Designing a minibinder against an SMI1/KNR4 family protein

The target is an SMI1/KNR4 family protein from Actinomycetes.

Target sequence: MEAELGEALELTEPVALPPVLVELLTAGVELLTLESGRLSAVDDRVRDELGLLGRDTGAYLADYEFAEYMPGAAPIALDGAGGFFCLDLRAVVAGEAENDGGAPLVWSHAGNLGWDDDAVVPIADDLAQLLLG

Starting binder sequence: SIREFSEEEVKKIKPYLEKFYEALIAKKKENGGKPLSKEQVYDLMDEYVSKVEKDLGIEINVTDFLILLIRYLIATGIIKPAEGKTRKLYRFFQ

Computed backbone of the complex, before any changes:
């Protein structure tokens, strides 16, 4: 996962994943339901669940052409309705932030995938803040 | 990467994980039920990391504390993962 993402984003090293994500995947968590309204009450396009991609991340990166439509994003979860939760690695790719697993999370829909203001929804400052905050 | 903690260390740290989570819930109530900021979450974690180091003499960083906390929350059922199902997005959007 880390090395595959690093190659896809043209980094010289593997992507450091959020420690929370690594722990959830190691525990065998595939689907995590957030408290109702945690995200959907803020933006009704977004659903309150994380279907973790795990090993499937590389396939989704390629199949949905993230390199073309949302460069610097790494999809890590599905929302169950065509949305992707992504690490925003643009600052890491630009060499402006450390590759330390602390990247912000954003959301974009497969049907309008991108960084445009109408395509991207800011989700959280990092995954730990999403789950604990 | 997390260093390995012994079973005895985890047992001693566990009450601090529990108290951290209780303090987190209290802060959420003070915040009118709105999500805490990253600064609020990490400042509280730093406080409890310091308590573990001071009270127990156990060397621990924020990342270690966070990983142990997630394990605690899963084990106690506070984080309740739904039963796992494989999901796929089909390529219907171009």
């Amino acid at each position: 996962m880390e090395a595959e993402l690093g190659e896809a984003l043209e980094l010289t090293e593997p992507v450091a994943l959020p420690p929370v994500l690594v722990e959830l995947l190691t525990a065998g968590v595939e689907l995590l339901t957030l408290e109702s309204g945690r995200l959907s009450a803020v933006d009704d396009r977004v659903r309150d669940e994380l279907g973790l991609l795990g090993r499937d991340t590389g396939a989704y990166l390629a199949d949905y052409e993230f390199a073309e439509y949302m460069p610097g994003a790494a999809p890590i979860a599905l929302d169950g309705a065509g949305g992707f939760f992504c690490l925003d690695l643009r600052a890491v790719v630009a060499g402006e932030a450390e590759n330390d697993g602390g990247a912000p999370l954003v959301w974009s829909h497969a049907g309008n995938l991108g960084w445009d203001d109408d395509a991207v929804v800011p989700i959280a400052d990092d995954l730990a803040q999403l789950l604990l905050g | 990467s997390i260093r390995e903690f012994s079973e005895e260390e985890v047992k001693k740290i566990k009450p601090y994980l529990e108290k951290f989570y209780e303090a987190l819930i209290a802060k959420k109530k003070e915040n009118g039920g709105k999500p805490l900021s990253k600064e609020q979450v990490y400042d509280l974690m730093d406080e409890y990391v310091s308590k573990v180091e001071k009270d127990l003499g156990i060397e621990i960083n924020v990342t270690d504390f966070l990983i142990l906390l997630i394990r605690y929350l899963i084990a106690t059922g506070i984080i309740k993962p739904a039963e796992g199902k494989t999901r796929k997005l089909y390529r219907f959007f171009q």

All structures and outcomes here are computed predictions, and none has been checked by experiment.

1. Binder Lys38, in helix 2, lies against target Asp125, Asp126 and Gln129 and forms a salt bridge with Asp126. Is the K38R variant predicted to outperform the starting design at binding? Result: No, they perform alike. The pose shifts, but arginine keeps the salt bridge, suggesting that either positive side chain serves. The starting sequence remains the working design, the one each step builds on until a variant improves on it.

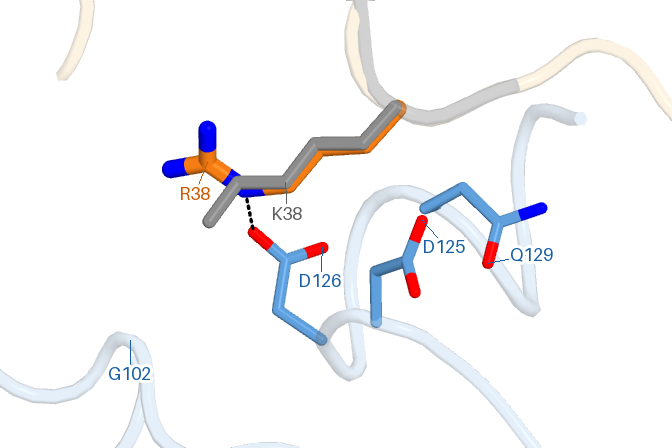
K38R, with the old side chain gray, the new one orange, and target Gly102, Asp125, Asp126 and Gln129 blue. The close-ups each come from a single predicted structure, whose polar contacts are dashed; the text counts only contacts that most of the models share.

2. Binder Leu89, in helix 4, has no stable contact with the target. If we make L89V, do we lose predicted affinity? Result: No, affinity is kept. In a shifted pose, Val89 meets target Leu31, and binder Lys88 forms a backbone hydrogen bond with target Glu30. These contacts bring no evident benefit, and the mutation is set aside.

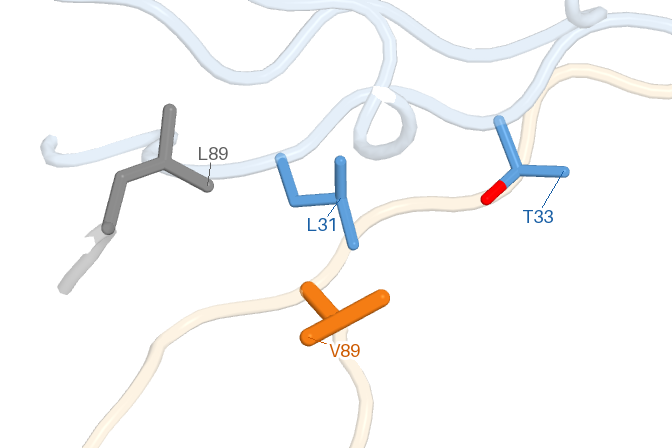
L89V near target Leu31 and Thr33, with the old binder laid onto the new pose.

3. Binder Lys38 pairs with target Asp126, and binder Tyr90 has no lasting contact. In helix 3, Thr63 touches target Pro19 and Arg71 forms a salt bridge with target Glu23. Is K38P/T63N/R71K/Y90W a predicted improvement over the working design? Result: No, it is a step backward. Lys71 keeps its salt bridge and Trp90 reaches a broad patch including target Leu31 and Leu50, but Pro38 loses the charge pair and Asn63 disengages. Those losses may outweigh the new patch, and the set is dropped.

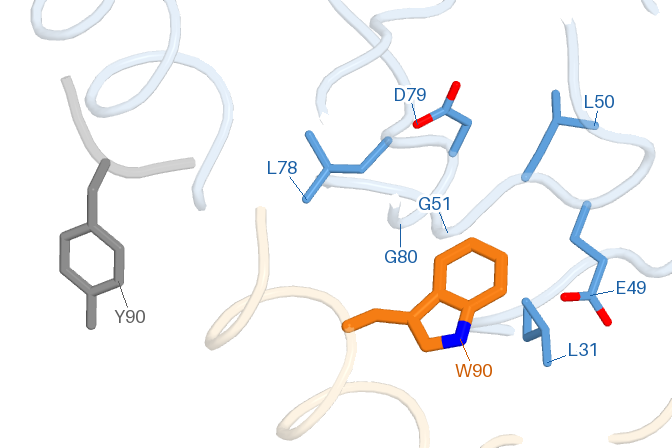
Y90W with target Leu31, Glu49, Leu50, Gly51, Leu78, Asp79 and Gly80, the old binder laid onto the new pose.

4. Binder Phe93, in helix 4, makes no regular target contact. Is F93L predicted to be a gain-of-affinity mutation? Result: No, affinity is essentially unchanged. Leu93 also stays off the target. As the pose shifts, binder Arg87 and Leu89 reach target Glu30 and Leu31 respectively, apparently adding little. The working design stays.

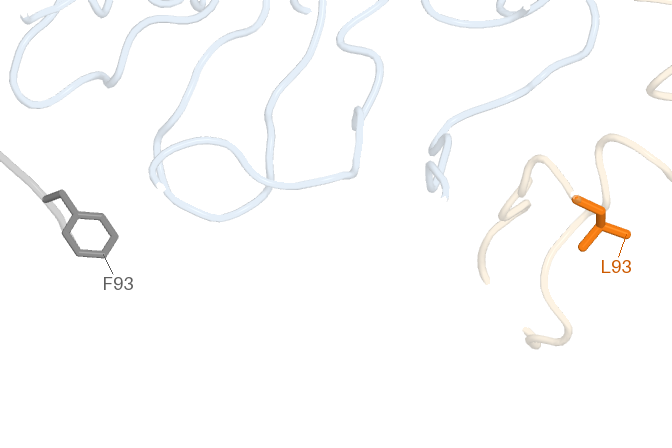
F93L, with the old binder laid onto the new pose and no target residue near enough to draw.

5. Binder Leu36 touches target Gly133 and bonds through its backbone to target Gln129, while binder Tyr42 hydrogen-bonds to target Asp126 and touches target Ala128. In helix 4, Lys85 grazes target Glu30 and Leu89 has no firm partner. How does L36I/Y42W/K85R/L89A affect predicted recognition of the target? Result: Recognition looks essentially the same. Ile36 and Trp42 preserve both hydrogen bonds, which may explain the tolerance. Helix 4 again engages target Glu30 and Leu31, while binder Leu66 leaves target Ala128. Nothing is carried forward.

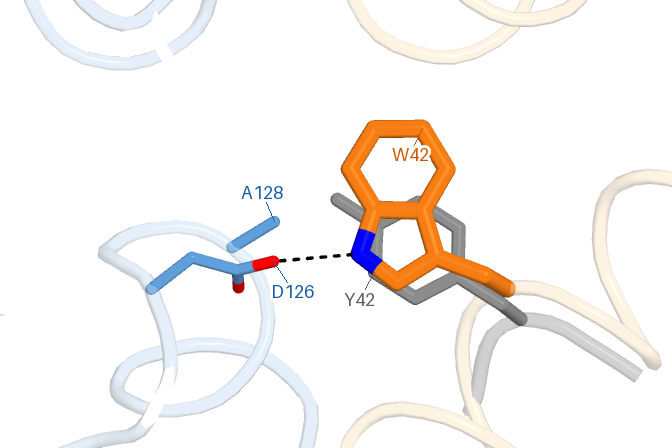
Y42W beside target Asp126 and Ala128.

6. Binder Ala82, in the loop between helices 3 and 4, has no stable target contact. Should A82P go into the affinity-maturation round? Result: Yes, it is predicted to boost binding. In a shifted pose, Pro82 rests against target Ala27 and Gly28. Binder Ile74 gains target Val29 and binder Tyr90 hydrogen-bonds to target Glu23, although binder Lys28 loses its bond to the target Gly133 backbone. Proline restricts the backbone, so it may steady the loop while offering a compact nonpolar surface. A82P joins the working design.

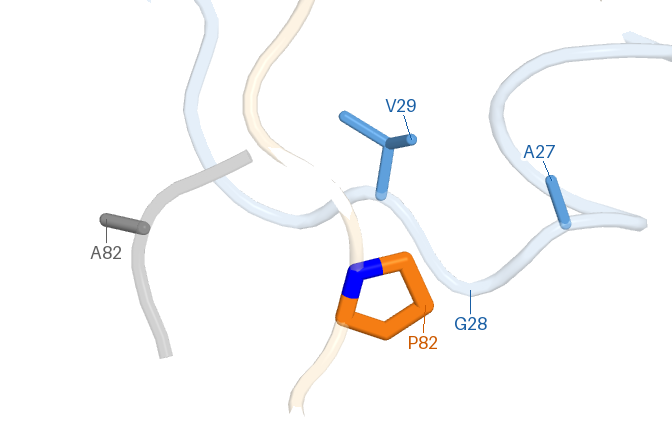
A82P with target Ala27, Gly28 and Val29, the old binder laid onto the new pose.

7. Binder Asp46, in helix 2, has no consistent target partner. Is the D46N variant predicted to outperform the working design? Result: No, they perform alike. Asn46 finds no partner either, so this charge probably matters little. Asp46 stays.

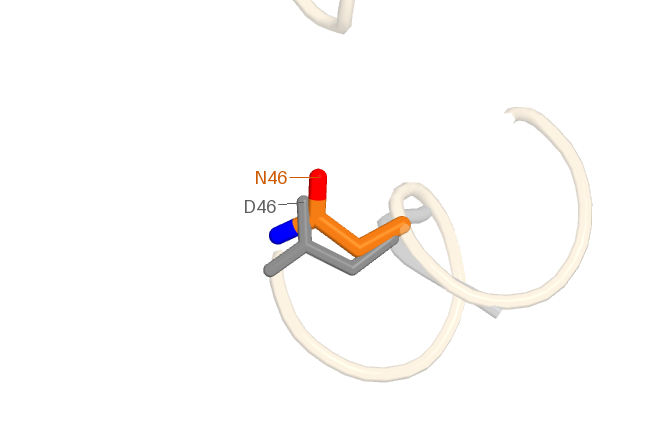
D46N, with no target residue near enough to draw.

8. Binder Ser37 brushes target Gln129. Along helix 3, Ile67 touches target Pro19 and Glu23, Ile70 touches target Val20, Glu23 and Leu24, and Ile74 touches target Val29. If we make S37N/I67R/I70L/I74M, do we lose predicted affinity? Result: Yes, affinity falls. Leu70 keeps the same partners, but Arg67 leaves target Pro19, Met74 moves to target Ala27, and binder Ile79 loses target Leu24 and Val29. Poorer nonpolar packing may outweigh the hydrogen bonds gained elsewhere. The set is dropped.

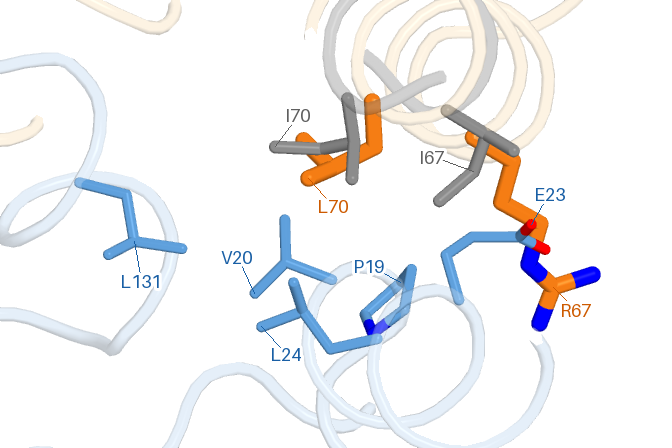
I70L and I67R with target Pro19, Val20, Glu23, Leu24 and Leu131.

9. Binder Val41 contacts target Leu132, and binder Leu66 contacts target Val20 and Ala128. Binder Lys28 skims target Leu132 and Gly133, as binder Lys80 does target Val29. Is K28V/V41H/L66I/K80H a predicted improvement for binding? Result: No, it is a large step backward. The variant cannot be placed reliably on the target, so no contacts explain the loss. Polar histidine may fit poorly against target Leu132, but no mutation is isolated, and none is kept.

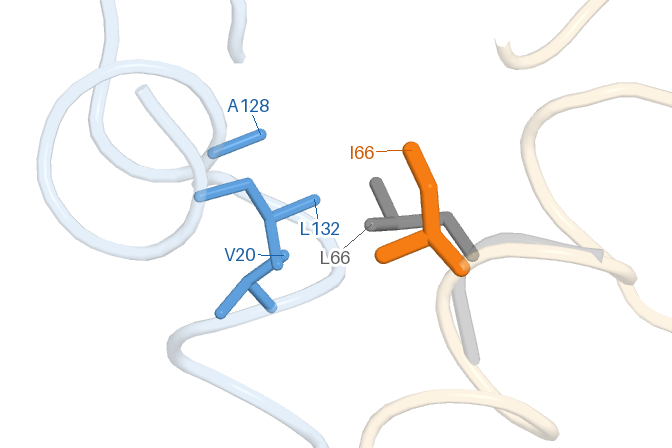
L66I with target Val20, Ala128 and Leu132, the variant laid onto the earlier design's pose.

10. Binder Leu66, in helix 3, sits against target Val20 and Ala128. Is L66F predicted to be a gain-of-affinity mutation? Result: No, it reduces affinity. Phe66 keeps both partners and adds target Leu132, but the pose shifts and binder Ile79 loses target Leu24 and Val29. The larger ring may lever that end of the interface away. Leu66 stays.

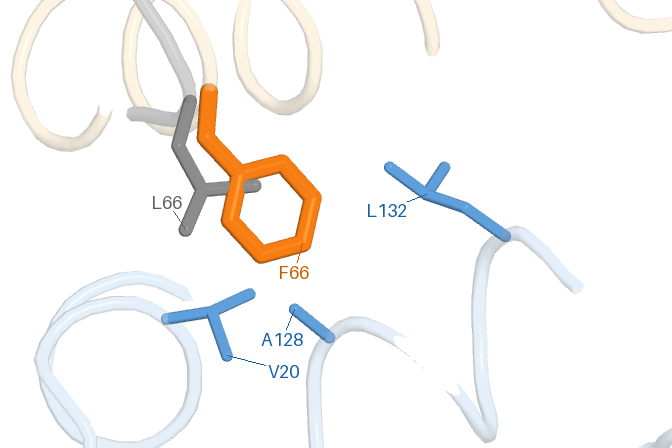
L66F among target Val20, Ala128 and Leu132.

11. Binder Leu36, in the loop before helix 2, touches target Gly133 and hydrogen-bonds to target Gln129. What does L36F do to predicted recognition? Result: Recognition suffers. Phe36 keeps both contacts, yet the binder shifts: its Ile70, Ile74 and Tyr90 lose interactions with target Leu24, Val29 and Glu23 respectively. Since isoleucine is tolerated in step 5, aromatic bulk is the likely problem. Leu36 stays.

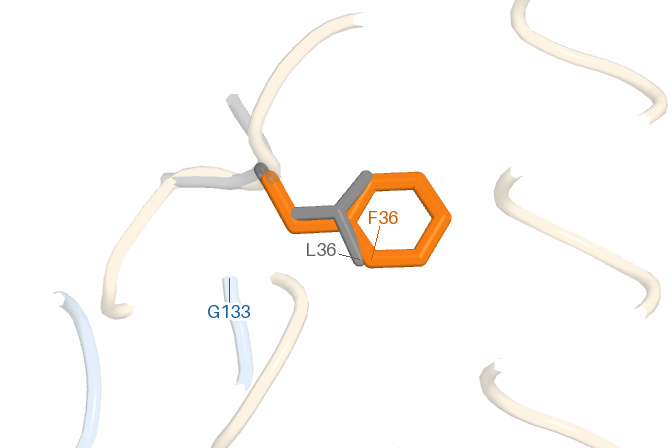
L36F beside target Gly133.

12. Binder Ile67 lies against target Pro19 and Glu23. Should I67V go into the affinity-maturation round? Result: It is optional, as predicted binding seems unaffected. Val67 retains only target Glu23, and binder Ile70 and Ile74 lose target Leu24 and Val29 respectively. These contacts appear dispensable, so their loss alone is unlikely to explain other outcomes. The working design keeps Ile67.

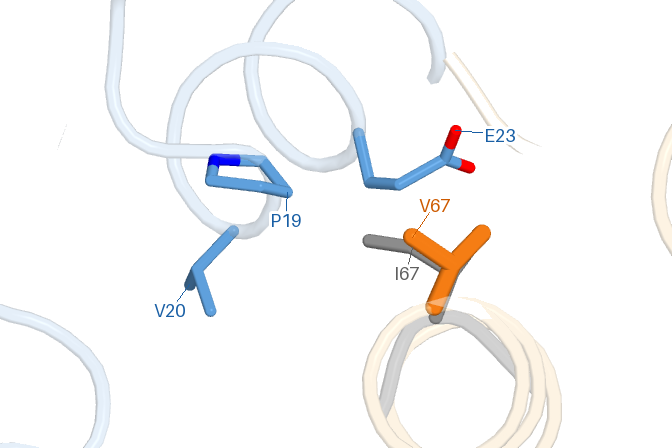
I67V with target Pro19, Val20 and Glu23.

13. Binder Tyr42 engages target Asp126 and Ala128. Binder Leu69 and, faintly, Leu73 touch target Leu132, while binder Leu89 has no firm partner. Is Y42L/L69W/L73Y/L89T predicted to outperform the working design? Result: No, it underperforms by a wide margin. Leu42 loses the hydrogen bond and packing, Trp69 still meets target Leu132, and binder Ile79 comes away from target Leu24 and Val29. The missing bond and added bulk on helix 3 may both contribute. The set is dropped.

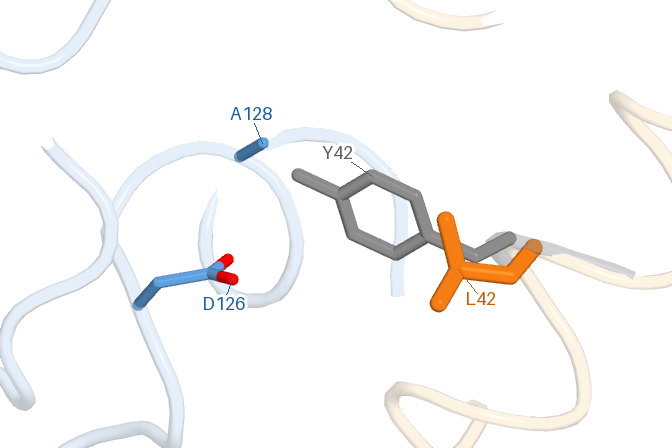
Y42L with target Asp126 and Ala128.

14. Binder Arg71 pairs with target Glu23, and binder Pro82 rests on target Ala27 and Gly28. Binder Ser37 grazes target Gln129, and binder Leu89 lacks a stable contact. If we make S37L/R71N/P82M/L89I, do we lose predicted affinity? Result: Yes, affinity falls. Asn71 trades the salt bridge for a hydrogen bond, Met82 moves to target Leu31, and binder Ile79 loses target Val29. Losing either the charge or the proline could be responsible. The working design is unchanged.

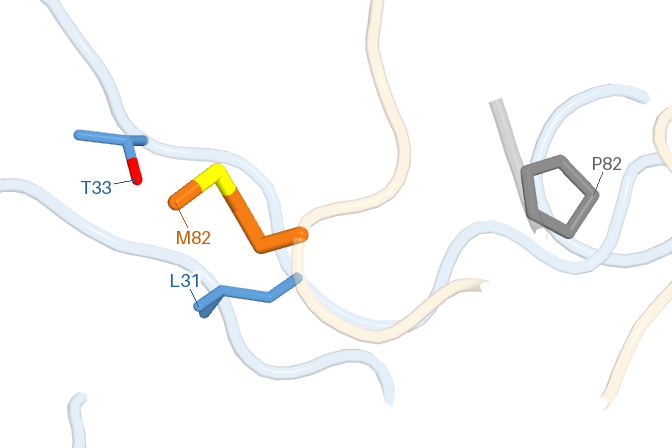
P82M near target Leu31 and Thr33, with the old binder laid onto the new pose.

15. Binder Val41 and Leu69 both contact target Leu132, binder Lys28 brushes target Leu132 and Gly133, and binder Arg71 pairs with target Glu23. Is K28R/V41F/L69K/R71Q a predicted improvement for binding? Result: No, it is a large step backward. Phe41 touches more of the target, but Lys69 brings a charge to nonpolar target Leu132, Arg28 approaches the like-charged target Arg38, and Gln71 gives up the salt bridge. Unfavorable electrostatics is a plausible combined cause, and none of these mutations is kept.

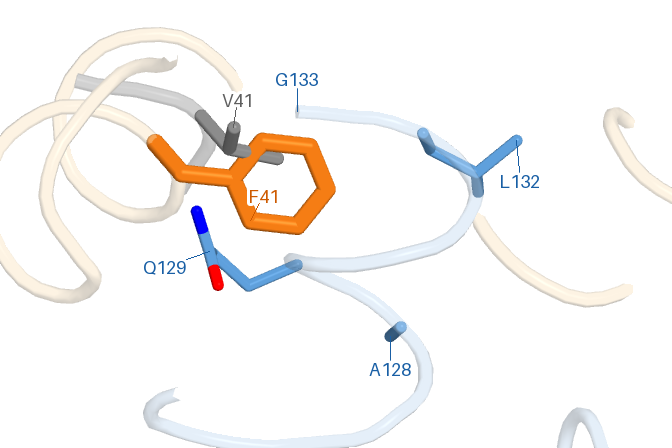
V41F with target Ala128, Gln129, Leu132 and Gly133.

16. Binder Arg71 lies alongside target Glu23 in a salt bridge. Is R71Y predicted to be a gain-of-affinity mutation? Result: No, it reduces affinity. Tyr71 offers the glutamate only a hydrogen bond, and binder Ile70 and Tyr90 lose their interactions with it. Binder Arg87 forms a replacement salt bridge that seems not to compensate, suggesting that the charge serves best at position 71. Arg71 stays.

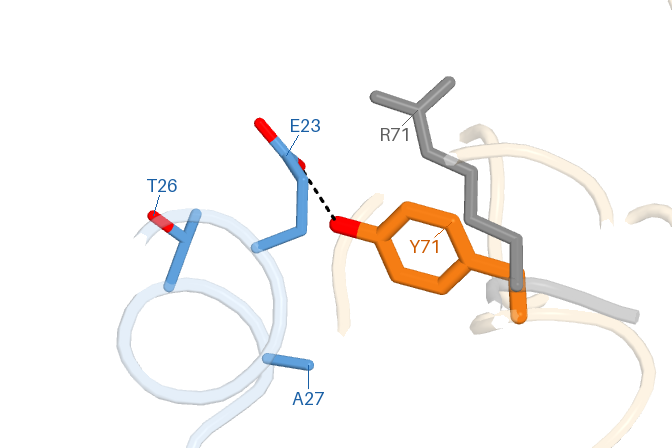
R71Y with target Glu23, Thr26 and Ala27.

17. In the binder, Leu36 meets target Gln129 and Gly133, Leu66 meets target Val20 and Ala128, Ile70 meets target Val20, Glu23 and Leu24, and Pro82 meets target Ala27 and Gly28. How does L36F/L66F/I70V/P82I affect predicted recognition? Result: Recognition suffers greatly. Phe66 spreads onto target Leu131 and Leu132, but Val70 loses target Glu23, Ile82 moves to target Leu31, and binder Ile79 loses target Leu24 and Val29. Each phenylalanine is unfavorable alone, and removing the proline probably compounds the damage. The set is dropped.

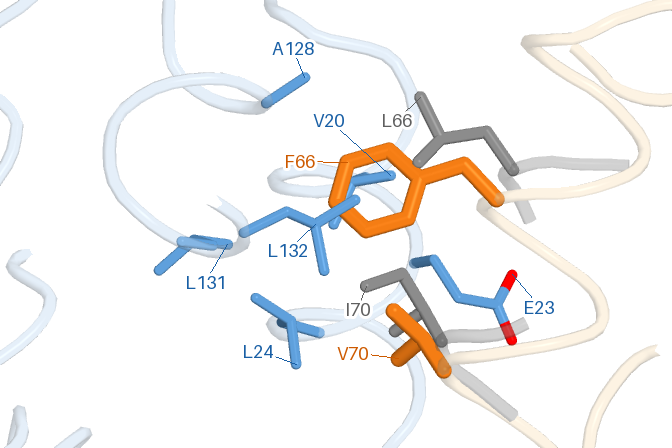
L66F and I70V with target Val20, Glu23, Leu24, Ala128, Leu131 and Leu132.

18. Binder Glu30, Thr76 and Pro81 have no lasting target contacts, while binder Tyr90 hydrogen-bonds to target Glu23 and touches target Ala27. Should E30A/T76I/P81A/Y90L go into the affinity-maturation round? Result: Yes, it is predicted to boost binding. Ala81 lightly brushes target Ala27 and Val29, while Ala30, Ile76 and Leu90 make no stable contact. The contacts do not explain the gain. The loop or helices may settle more favorably, but no single mutation can take the credit. All four join the working design.

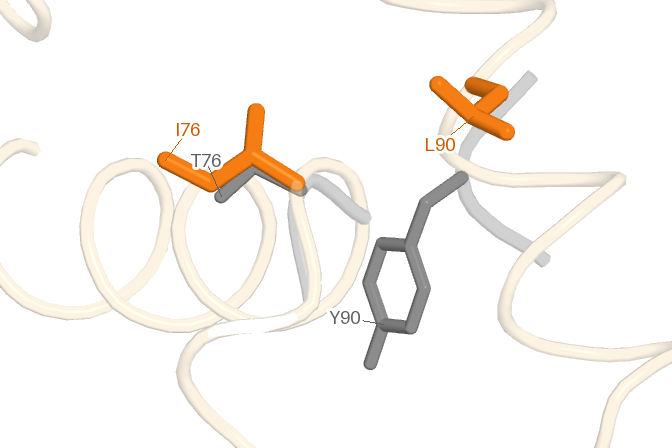
Y90L and T76I, with the old binder laid onto the new pose and no target residue near enough to draw.

The best design overall carries E30A/T76I/P81A/A82P/Y90L and is predicted to bind far better than the starting design, with a confidently modelled interface.

Final binder sequence: SIREFSEEEVKKIKPYLEKFYEALIAKKKANGGKPLSKEQVYDLMDEYVSKVEKDLGIEINVTDFLILLIRYLIAIGIIKAPEGKTRKLLRFFQ

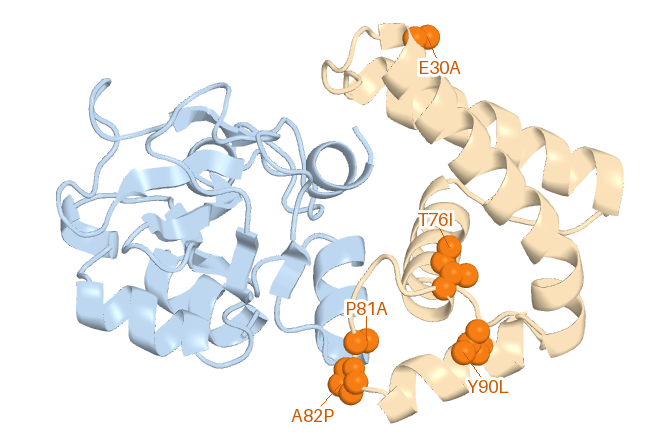
The final complex, with the target pale blue, the binder pale orange, and side chains that differ from the start as orange spheres.

Against this target, the predictions favor a binder face of medium-sized aliphatic side chains. Binder Leu24, Val41 and Leu69 gather around target Leu132, while binder Leu66 and Ile70 cover target Val20, Leu24 and Ala128. Binder Thr63 and Ile67 extend the face to target Pro19, with valine also tolerated at 67.

Around that face, they favor positive residues at binder positions 38 and 71, opposite target Asp126 and Glu23 respectively. Position 42 appears to suit an aromatic hydrogen-bond donor, and position 36 an aliphatic residue whose backbone bonds to target Gln129. In the loop after helix 3, they favor Pro82 beside target Gly28, the only mutation that helps on its own. Binder Ile79 against target Leu24 and Val29 also looks worth preserving, since several poorer variants lose that packing, although it is never mutated directly.

The predictions argue against phenylalanine at binder positions 36 and 66 and against removing the charge at 71. Less certainly, because the evidence comes from combined mutations, they disfavor replacing Pro82, losing the polar interactions at 38 and 42, and placing bulky or charged residues against target Leu132. Extra contacts from helix 4 to target Glu30 and Leu31 bring no predicted gain, so fit at the main site appears to matter more than a larger footprint.